Substitutions in an antibody Fv designed against XisI

The target is the XisI protein from the Terrabacteria group.

Target sequence: MERINYSELIQKILKGHLANDLNDTEVQLICDPKEHHYLIINLGWKEAEYQRVYGCIIHIDIKDNKIWIQRDFTEVGIANELLAAGVPKQDIVLGFQAPYKRKFTEFAVG

Starting Fv, with heavy chain (HC) and light chain (LC) each numbered sequentially: VH: QVQLVQSGAEVKKPGASVKVSCKASGYTFLNGLINWMRQAPGQGLEWMGWIFPGNGSTTYADKFQGRVTFTLDTSISTAYMELSRLRSDDTAVYYCARDEVYSPPANAFDIWGQGTLVTVSS VL: DVVMTQSPLSLPVTLGQPASISCRSSQSLLDSNGNTYLHWYLQKPGQSPQLLIYEVSNRFSGVPDRFSGSGSGTDFTLKISRVEAEDVGVYYCMQGTYPPPTFGQGTKLEIK

Modelled complex:
């Protein structure tokens, strides 16, 4: 395995997490391939417009040639999808984990 | 269903050792840290340390360093806590709990074992 | 170690009424990446603890929406909008921002 384009891989994975919304909310994929910010957010209104829904489900950055998983509310885990696609553990930072715990998981610290 | 099942209650004399088991099921054992806590009768929770089944790494709380050992048998998805040189003030319910590595909740104990009462009396 | 202080330690509540539990930390739980690992557990009588709220305000799976968490820095609050009989037990806050993880001393909620 010579080279993985991390930007393209992340966009492909995130597109696989999109779903058609059926109710008052929608899921948006937001990609900035120039500055390497990749997000899925859920937003809308719930219960006859009484309750604003706004939240980030997935947030991934590319920083110093490493993939930072800043937020991941998926059941499968974005890190597991990246590993299955051949990304080495040392190129993945579990940004949602406290820094002192990252070293125990053999992923990159930063 | 994700669960942690612990071994049964134990009665020990001062100076003995106890080994509590914690069997995981319903998830990939290698993917979560196993934390150990204890709770003396009528008291709060006290963290004893963790072990990561993914690589066997351990961290022990300072209070228990030198008396506690965490081990694994990954072939049966089981973690063990052994506490040596028992004293009467080690009487407590001992819990194992999972902390997920690859997804939230981060640094939280989302699944707990049922607890193991260890009584130390002469 | 980060000291976690809960108040009140005993909380008698009339069924159907709101309840509020405070948790303070000896130092800010906001880390350099903007994360706050403050969690709430309920230990019902005779049971092991169960996770209610993680990372200040996120309800864990299966937790009723009458439970909510809020706060920042050093001051945190767990609220129950309408107390039910099944809510009886001891509530613990816990911080995971700095090693070692540390718990509050617990708040015993009872129906009066």
């Amino acid at each position: 395995m010579e080279r993985i384009n991390y930007s393209e891989l992340i966009q492909k994975i995130l597109k696989g997490h999109l779903a058609n919304d059926l109710n008052d909310t929608e899921v948006q994929l937001i990609c900035d391939p120039k500055e390497h910010h990749y997000l899925i957010i859920n937003l809308g209104w719930k219960e006859a417009e009484y309750q604003r829904v706004y939240g980030c489900i997935i947030h991934i950055d590319i920083k110093d040639n490493k993939i930072w998983i800043q937020r991941d509310f998926t059941e499968v885990g974005i890190a597991n999808e990246l590993l299955a696609a051949g990304v080495p553990k040392q190129d993945i930072v579990l940004g949602f984990q406290a820094p002192y715990k990252r070293k125990f998981t053999e992923f990159a610290v930063g | 269903q994700v669960q942690l099942v612990q071994s049964g209650a134990e009665v020990k004399k001062p100076g003995a050792s106890v080994k509590v088991s914690c069997k995981a099921s319903g998830y990939t054992f290698l993917n979560g840290l196993i934390n150990w806590m204890r709770q003396a009768p009528g008291q709060g929770l006290e963290w004893m340390g963790w072990i990561f089944p993914g690589n066997g790494s351990t961290t022990y709380a300072d209070k228990f360093q030198g008396r506690v050992t965490f081990t694994l048998d990954t072939s049966i998805s089981t973690a063990y806590m052994e506490l040596s040189r028992l004293r009467s003030d080690d009487t407590a319910v001992y819990y194992c709990a999972r902390d997920e590595v690859y997804s939230p909740p981060a640094n939280a104990f989302d699944i707990w074992g049922q607890g193991t009462l260890v009584t130390v009396s002469s | 170690d980060v000291v976690m202080t809960q108040s009140p330690l005993s909380l008698p509540v009339t069924l159907g009424q709101p309840a509020s539990i405070s948790c303070r930390s000896s130092q800010s739980l906001l880390d350099s990446n903007g994360n706050t690992y403050l969690h709430w557990y309920l230990q019902k009588p005779g049971q092991s603890p169960q996770l209610l709220i993680y990372e200040v305000s996120n309800r864990f799976s299966g937790v009723p929406d009458r439970f909510s968490g809020s706060g920042s820095g050093t001051d945190f609050t767990l609220k129950i909008s309408r107390v039910e009989a099944e809510d009886v037990g001891v509530y613990y806050c816990m911080q995971g921002t700095y090693p070692p993880p540390t718990f509050g001393q617990g708040t015993k909620l009872e129906i009066k």

No experiment stands behind these structures or binding outcomes; all are computed predictions.

Trial 1 assesses HC tyrosine 102 to threonine with LC asparagine 33 to tyrosine, and the binder is predicted to underperform the starting design. HC Tyr102, in CDR-H3, originally rests against the target's Ala79 and Phe107, while LC Asn33, in CDR-L1, only grazes the target's Gly95, Pro99 and Arg102. The variant cannot be placed reliably on the target, so its contacts are unknown. Threonine may be too short to replace the ring, or the new tyrosine too bulky for its site. Neither substitution is kept.

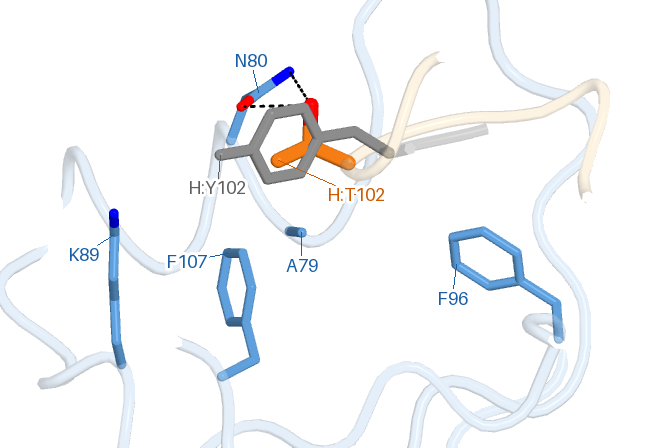
HC tyrosine 102 to threonine, with the old side chain in gray, the new one in orange, and target residues including Ala79, Asn80 and Phe107 in blue. Only one of the repeated predictions is pictured each time, with dashes for its possible hydrogen bonds; only those that persist from model to model count as bonds in the text.

When HC serine 103 to lysine and HC proline 104 to methionine are modeled in trial 2, the predicted stability of the complex is essentially unaffected. HC Ser103 makes only glancing contact, whereas the lysine lies against the target's Glu75 and Gly77, forming a salt bridge with Glu75 and a hydrogen bond to its backbone. The methionine keeps the proline's packing on target Asp72 and Phe73, extends it to Arg71 and Phe96, and adds a backbone-to-backbone hydrogen bond with Asp72. Elsewhere, HC Asn55 stops packing on target Glu106. The contacts do not explain why these gains bring no benefit, and the starting design stays.

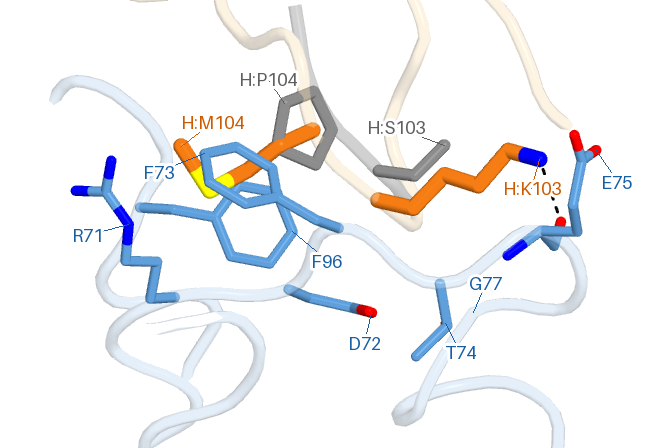
HC proline 104 to methionine and HC serine 103 to lysine, with target residues Arg71 through Glu75, Gly77 and Phe96.

Trial 3 enters HC aspartate 99 to lysine with LC tyrosine 37 to leucine: a large predicted regression from the best design so far. HC Asp99, in CDR-H3, forms a salt bridge with the target's Lys101. LC Tyr37, in CDR-L1, packs against target Phe96 and Ala98 and hydrogen bonds to their backbone. No dependable structure of the new complex emerges. Lysine facing lysine would turn attraction into repulsion, and leucine offers neither a ring nor a hydroxyl, so either change could be costly. Both are discarded.

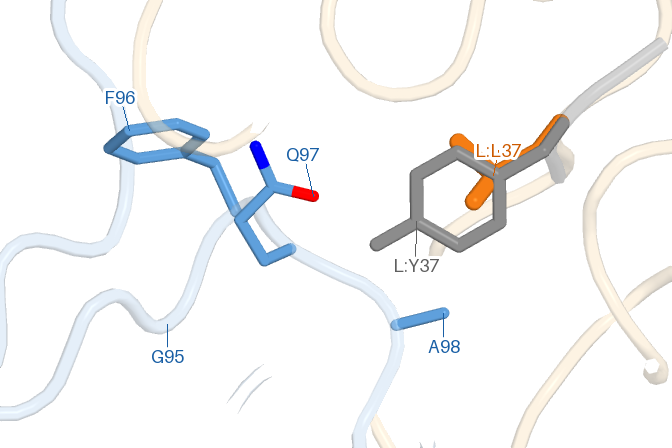
LC tyrosine 37 to leucine, overlaid on the earlier design's pose, with target Gly95, Phe96, Gln97 and Ala98.

Following LC tyrosine 54 to aspartate and LC glycine 96 to asparagine in trial 4, the target is expected to be bound less well than by the best design so far. LC Tyr54, a framework residue, brushes target Phe73, and the aspartate makes no lasting contact. In CDR-L3, LC Gly96 hydrogen bonds through its backbone to target Tyr100, and the asparagine also bonds to that residue. Farther off, HC Trp50 loses its packing on target Tyr100 and Lys101, as does HC Asn55 on target Glu106. This suggests that light-chain changes can unsettle the heavy chain's fit. The pair is dropped.

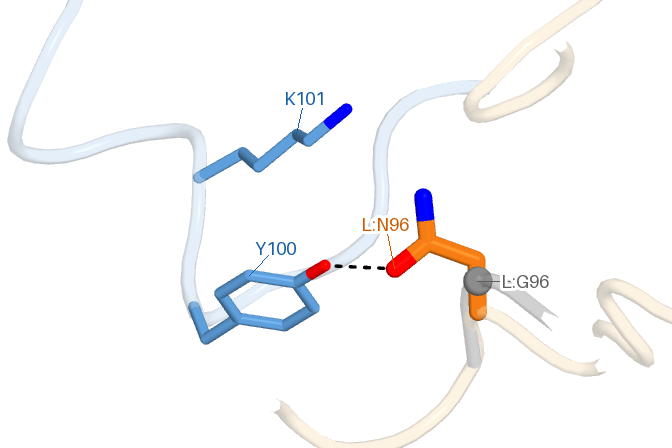
LC glycine 96 to asparagine, with target Tyr100 and Lys101.

The thing to know about trial 5, HC phenylalanine 52 to leucine with HC glutamate 100 to alanine, is that it weakens the predicted interaction. HC Phe52, in CDR-H2, sits against the target's Phe104 and Thr105, and HC Glu100 hydrogen bonds through its backbone to target Gln97. Alanine could in principle keep a backbone bond, which casts suspicion on the lost aromatic ring. However, a charge is also removed, and the variant's position is too uncertain to settle the matter. Neither change carries forward.

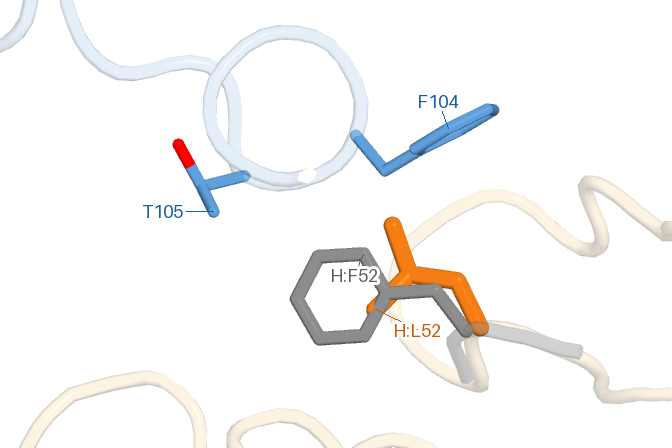
HC phenylalanine 52 to leucine, with target Phe104 and Thr105.

Incorporating HC tryptophan 50 to glutamate and HC tyrosine 102 to phenylalanine in trial 6 sharply reduces predicted affinity. HC Trp50, in CDR-H2, spans the target's Tyr100, Lys101 and Phe104, while HC Tyr102 meets target Ala79 and Phe107. The new contacts cannot be read with confidence. Trading a broad indole ring for a charged side chain is more drastic than removing a hydroxyl, so it is the likelier cause, though the trial does not separate them. The starting design remains in place.

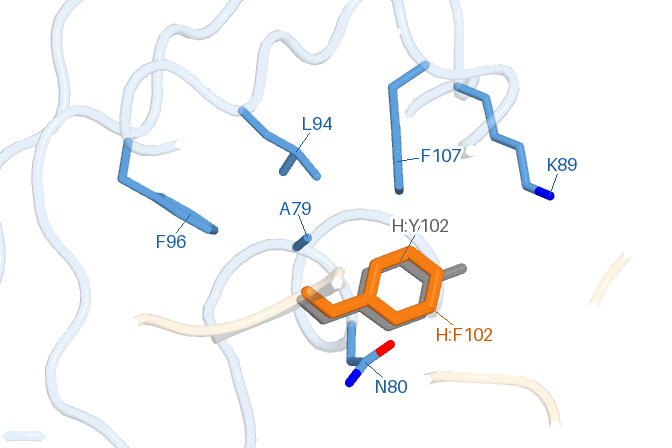
HC tyrosine 102 to phenylalanine, with target residues including Ala79, Asn80, Leu94 and Phe107.

Trial 7 assesses HC serine 103 to lysine with LC glycine 96 to alanine, and the binder is predicted to perform about like the best design so far. The lysine again replaces the serine's faint contacts with a hydrogen bond to the backbone of target Glu75 and packing on Gly77, this time without the salt bridge. LC Ala96 preserves the backbone bond to target Tyr100, and HC Pro104 picks up contact with target Phe96. Both substitutions seem tolerated, but neither is adopted.

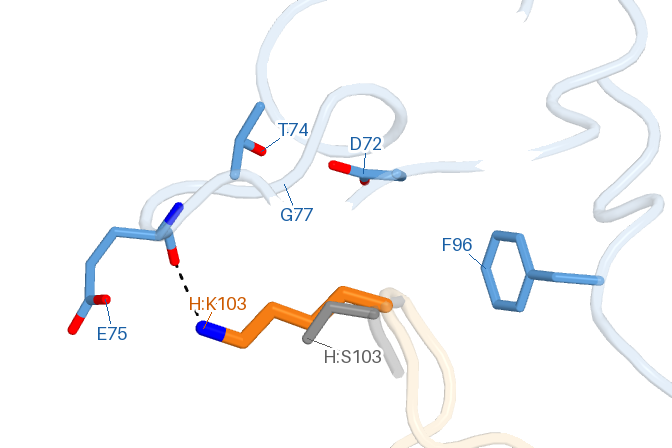
HC serine 103 to lysine, with target Asp72, Thr74, Glu75, Gly77 and Phe96.

When HC aspartate 99 to tyrosine and LC asparagine 33 to glutamine are modeled in trial 8, the computed complex is strongly destabilized. It has no well-defined arrangement to inspect, but a neutral tyrosine cannot keep the aspartate's salt bridge to target Lys101, and it needs much more room. Glutamine merely lengthens an amide that hardly reaches the target. Together with trial 3, this suggests that HC position 99 needs its negative charge, although each trial includes another substitution. The pair is set aside.

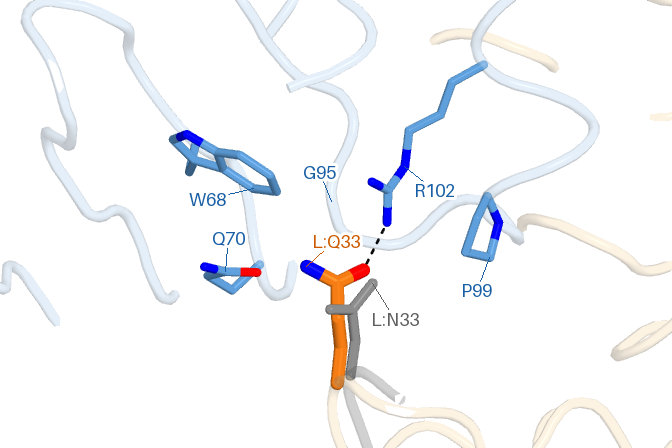
LC asparagine 33 to glutamine, with target Trp68, Gln70, Gly95, Pro99 and Arg102.

Trial 9 brings LC threonine 97 to phenylalanine with LC proline 99 to phenylalanine: a predicted step back from the best design so far. Both lie in CDR-L3, where LC Thr97 skims target Ala98 and Tyr100, and LC Pro99 leans on that same tyrosine. How the variant docks is unclear. The large rings may crowd the site, or removing proline may relax a useful loop shape. Neither is retained.

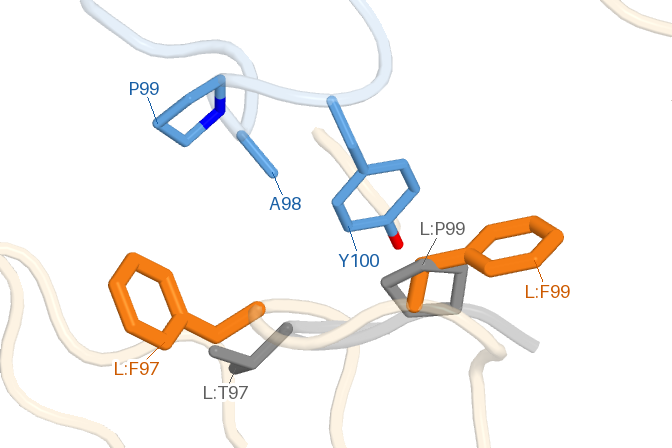
LC threonine 97 to phenylalanine and LC proline 99 to phenylalanine, with target Ala98, Pro99 and Tyr100.

Following HC serine 57 to tryptophan and LC proline 99 to arginine in trial 10, the target is predicted to be bound far less well than by the best design so far. HC Ser57, in CDR-H2, lies just within reach of target Phe104, and tryptophan may not fit there. Arginine would replace the proline's compact contact on target Tyr100 with a flexible, positively charged chain, in a region that already holds the target's Lys101. With no trustworthy model of the complex, these remain guesses, and both substitutions are dropped.

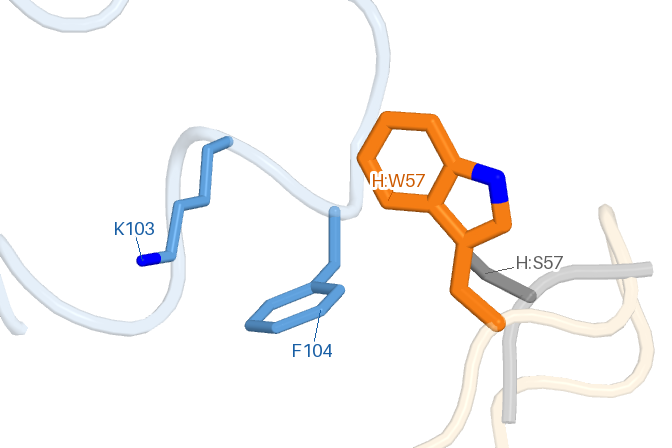
HC serine 57 to tryptophan, with target Lys103 and Phe104.

The thing to know about trial 11, HC phenylalanine 52 to tryptophan with HC asparagine 107 to arginine, is that it greatly weakens the modeled interaction. HC Asn107, in CDR-H3, lies against target Lys101 and hydrogen bonds to it, so arginine would probably bring like charges together. Tryptophan might also overfill the space that HC Phe52 occupies beside target Phe104 and Thr105. The variant settles into no reliable orientation to check either idea against, and the starting design is still the best design so far.

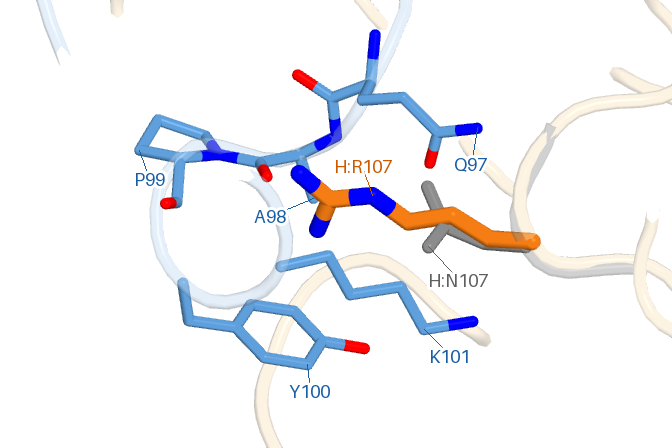
HC asparagine 107 to arginine, overlaid on the earlier design's pose, with target residues Gln97 through Lys101.

Incorporating HC leucine 33 to phenylalanine and HC proline 104 to glutamine in trial 12 boosts predicted affinity. HC Leu33, in CDR-H1, has no consistent contact, but phenylalanine reaches the target's Lys101, Phe104 and Thr105. A flat ring suits both an aromatic neighbor and the hydrocarbon stem of a lysine. Where HC Pro104 rests on target Asp72 and Phe73, glutamine packs against Arg71, Phe73 and Phe96 and hydrogen bonds to the Asp72 backbone through both its side chain and its main chain. Unlike proline, it has a backbone NH to donate. Methionine makes similar contacts in trial 2 without a gain, which hints that the new ring or the glutamine's amide matters, but neither is isolated. Both substitutions carry forward.

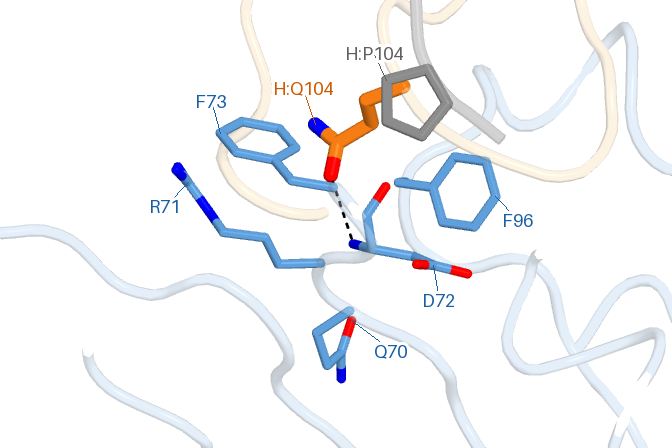
HC proline 104 to glutamine, with target Gln70, Arg71, Asp72, Phe73 and Phe96.

Trial 13 assesses HC aspartate 99 to glutamate with LC tyrosine 37 to phenylalanine, and the binder is predicted to outperform the best design so far. Glutamate keeps the salt bridge to target Lys101, consistent with a need for an acid here. LC Phe37 gives up the tyrosine's hydrogen bonds to the backbone of target Phe96, Gln97 and Ala98, and packs against the latter two. LC Asp31 gains contact with target Pro99. Meanwhile HC Tyr102 leaves target Ala79, HC Ala106 leaves target Gln97, and HC Asn107 loses its hydrogen bond to target Lys101. The contacts do not readily explain the improvement, but the hydroxyl at LC position 37 appears dispensable. Both substitutions are kept.

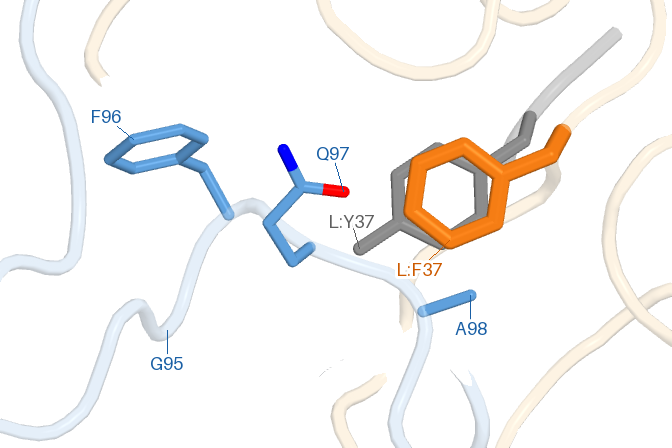
LC tyrosine 37 to phenylalanine, with target Gly95, Phe96, Gln97 and Ala98.

When HC serine 103 to threonine and LC asparagine 33 to aspartate are modeled in trial 14, the computed complex is stabilized relative to the best design so far. By now HC Ser103 hydrogen bonds to the backbone of target Thr74, and threonine exchanges this for light contact along the same loop. LC Asn33 only grazes target Trp68, Pro99 and Arg102, whereas aspartate forms a salt bridge with Arg102. Adding a complementary charge with almost no change in shape plausibly explains the gain, though threonine may contribute. The tyrosine and glutamine tried earlier at LC position 33 add size without that charge. Both substitutions join the design.

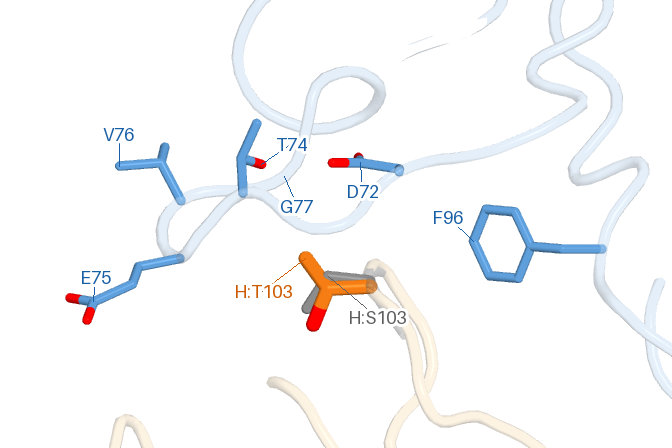
HC serine 103 to threonine, with target Asp72, Thr74 through Gly77, and Phe96.

Trial 15 enters HC phenylalanine 33 to leucine with HC tyrosine 102 to methionine: a predicted regression from the best design so far. The restored leucine surrenders the ring's packing on target Lys101, Phe104 and Thr105 and only brushes Lys101. Methionine retains the tyrosine's contact with target Phe107 but meets Ala79 in place of Asn80. HC Glu99 gains packing on target Lys101 and LC Gly96 a backbone bond to target Tyr100, while LC Asp31 and LC Phe37 lose their packing on target Pro99 and Gln97, respectively. The result fits a useful role for HC Phe33, although methionine may share the blame. Neither change is kept.

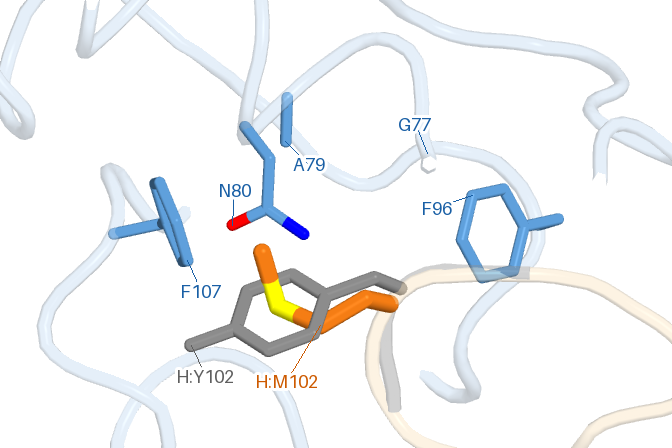
HC tyrosine 102 to methionine, with target Gly77, Ala79, Asn80, Phe96 and Phe107.

The best design overall comes from trial 14. It carries HC Phe33, Glu99, Thr103 and Gln104 with LC Asp33 and Phe37, has a confidently modeled interface, and is predicted to bind far better than the starting design.

Final sequence: VH: QVQLVQSGAEVKKPGASVKVSCKASGYTFLNGFINWMRQAPGQGLEWMGWIFPGNGSTTYADKFQGRVTFTLDTSISTAYMELSRLRSDDTAVYYCAREEVYTQPANAFDIWGQGTLVTVSS VL: DVVMTQSPLSLPVTLGQPASISCRSSQSLLDSDGNTFLHWYLQKPGQSPQLLIYEVSNRFSGVPDRFSGSGSGTDFTLKISRVEAEDVGVYYCMQGTYPPPTFGQGTKLEIK

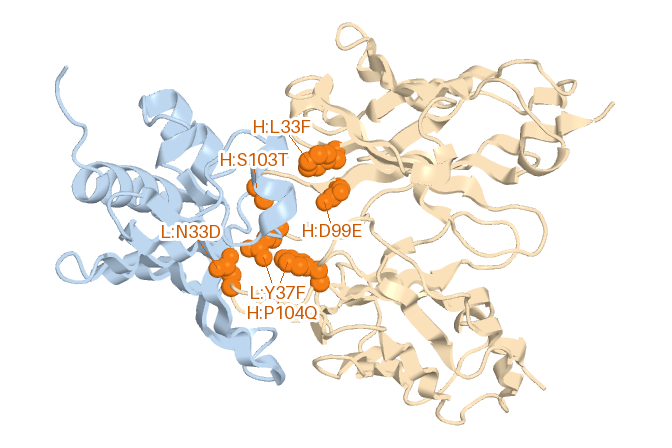
The whole final complex, with the target in pale blue, the binder in pale orange, and side chains that differ from the start as orange spheres.

The predictions favor a binder that meets the target's positive charges with acids: HC Glu99 opposite Lys101 and LC Asp33 opposite Arg102. They favor aromatic rings at HC positions 33, 50 and 52 over the target's Lys101, Phe104 and Thr105, and a ring at LC position 37, with no hydroxyl required, against target Phe96 through Ala98. LC Pro99 on target Tyr100 and HC Tyr102 on target Asn80 and Phe107 look worth preserving. Hydrogen bonds complete the fit, linking HC Gln104 to the target's Asp72 backbone, the backbone of HC Glu100 and Val101 to target Gln97, HC Asn55 to target Phe104 and Glu106, and LC Asn35 to target Gly95. HC position 103 seems more permissive, accepting serine, lysine or threonine.

Because the substitutions come in pairs, each preference is an inference. On that footing, the predictions favor avoiding loss of the acid at HC position 99, positive charges near target Lys101, nonaromatic replacements for the contacting rings, and bulky side chains in place of LC Pro99.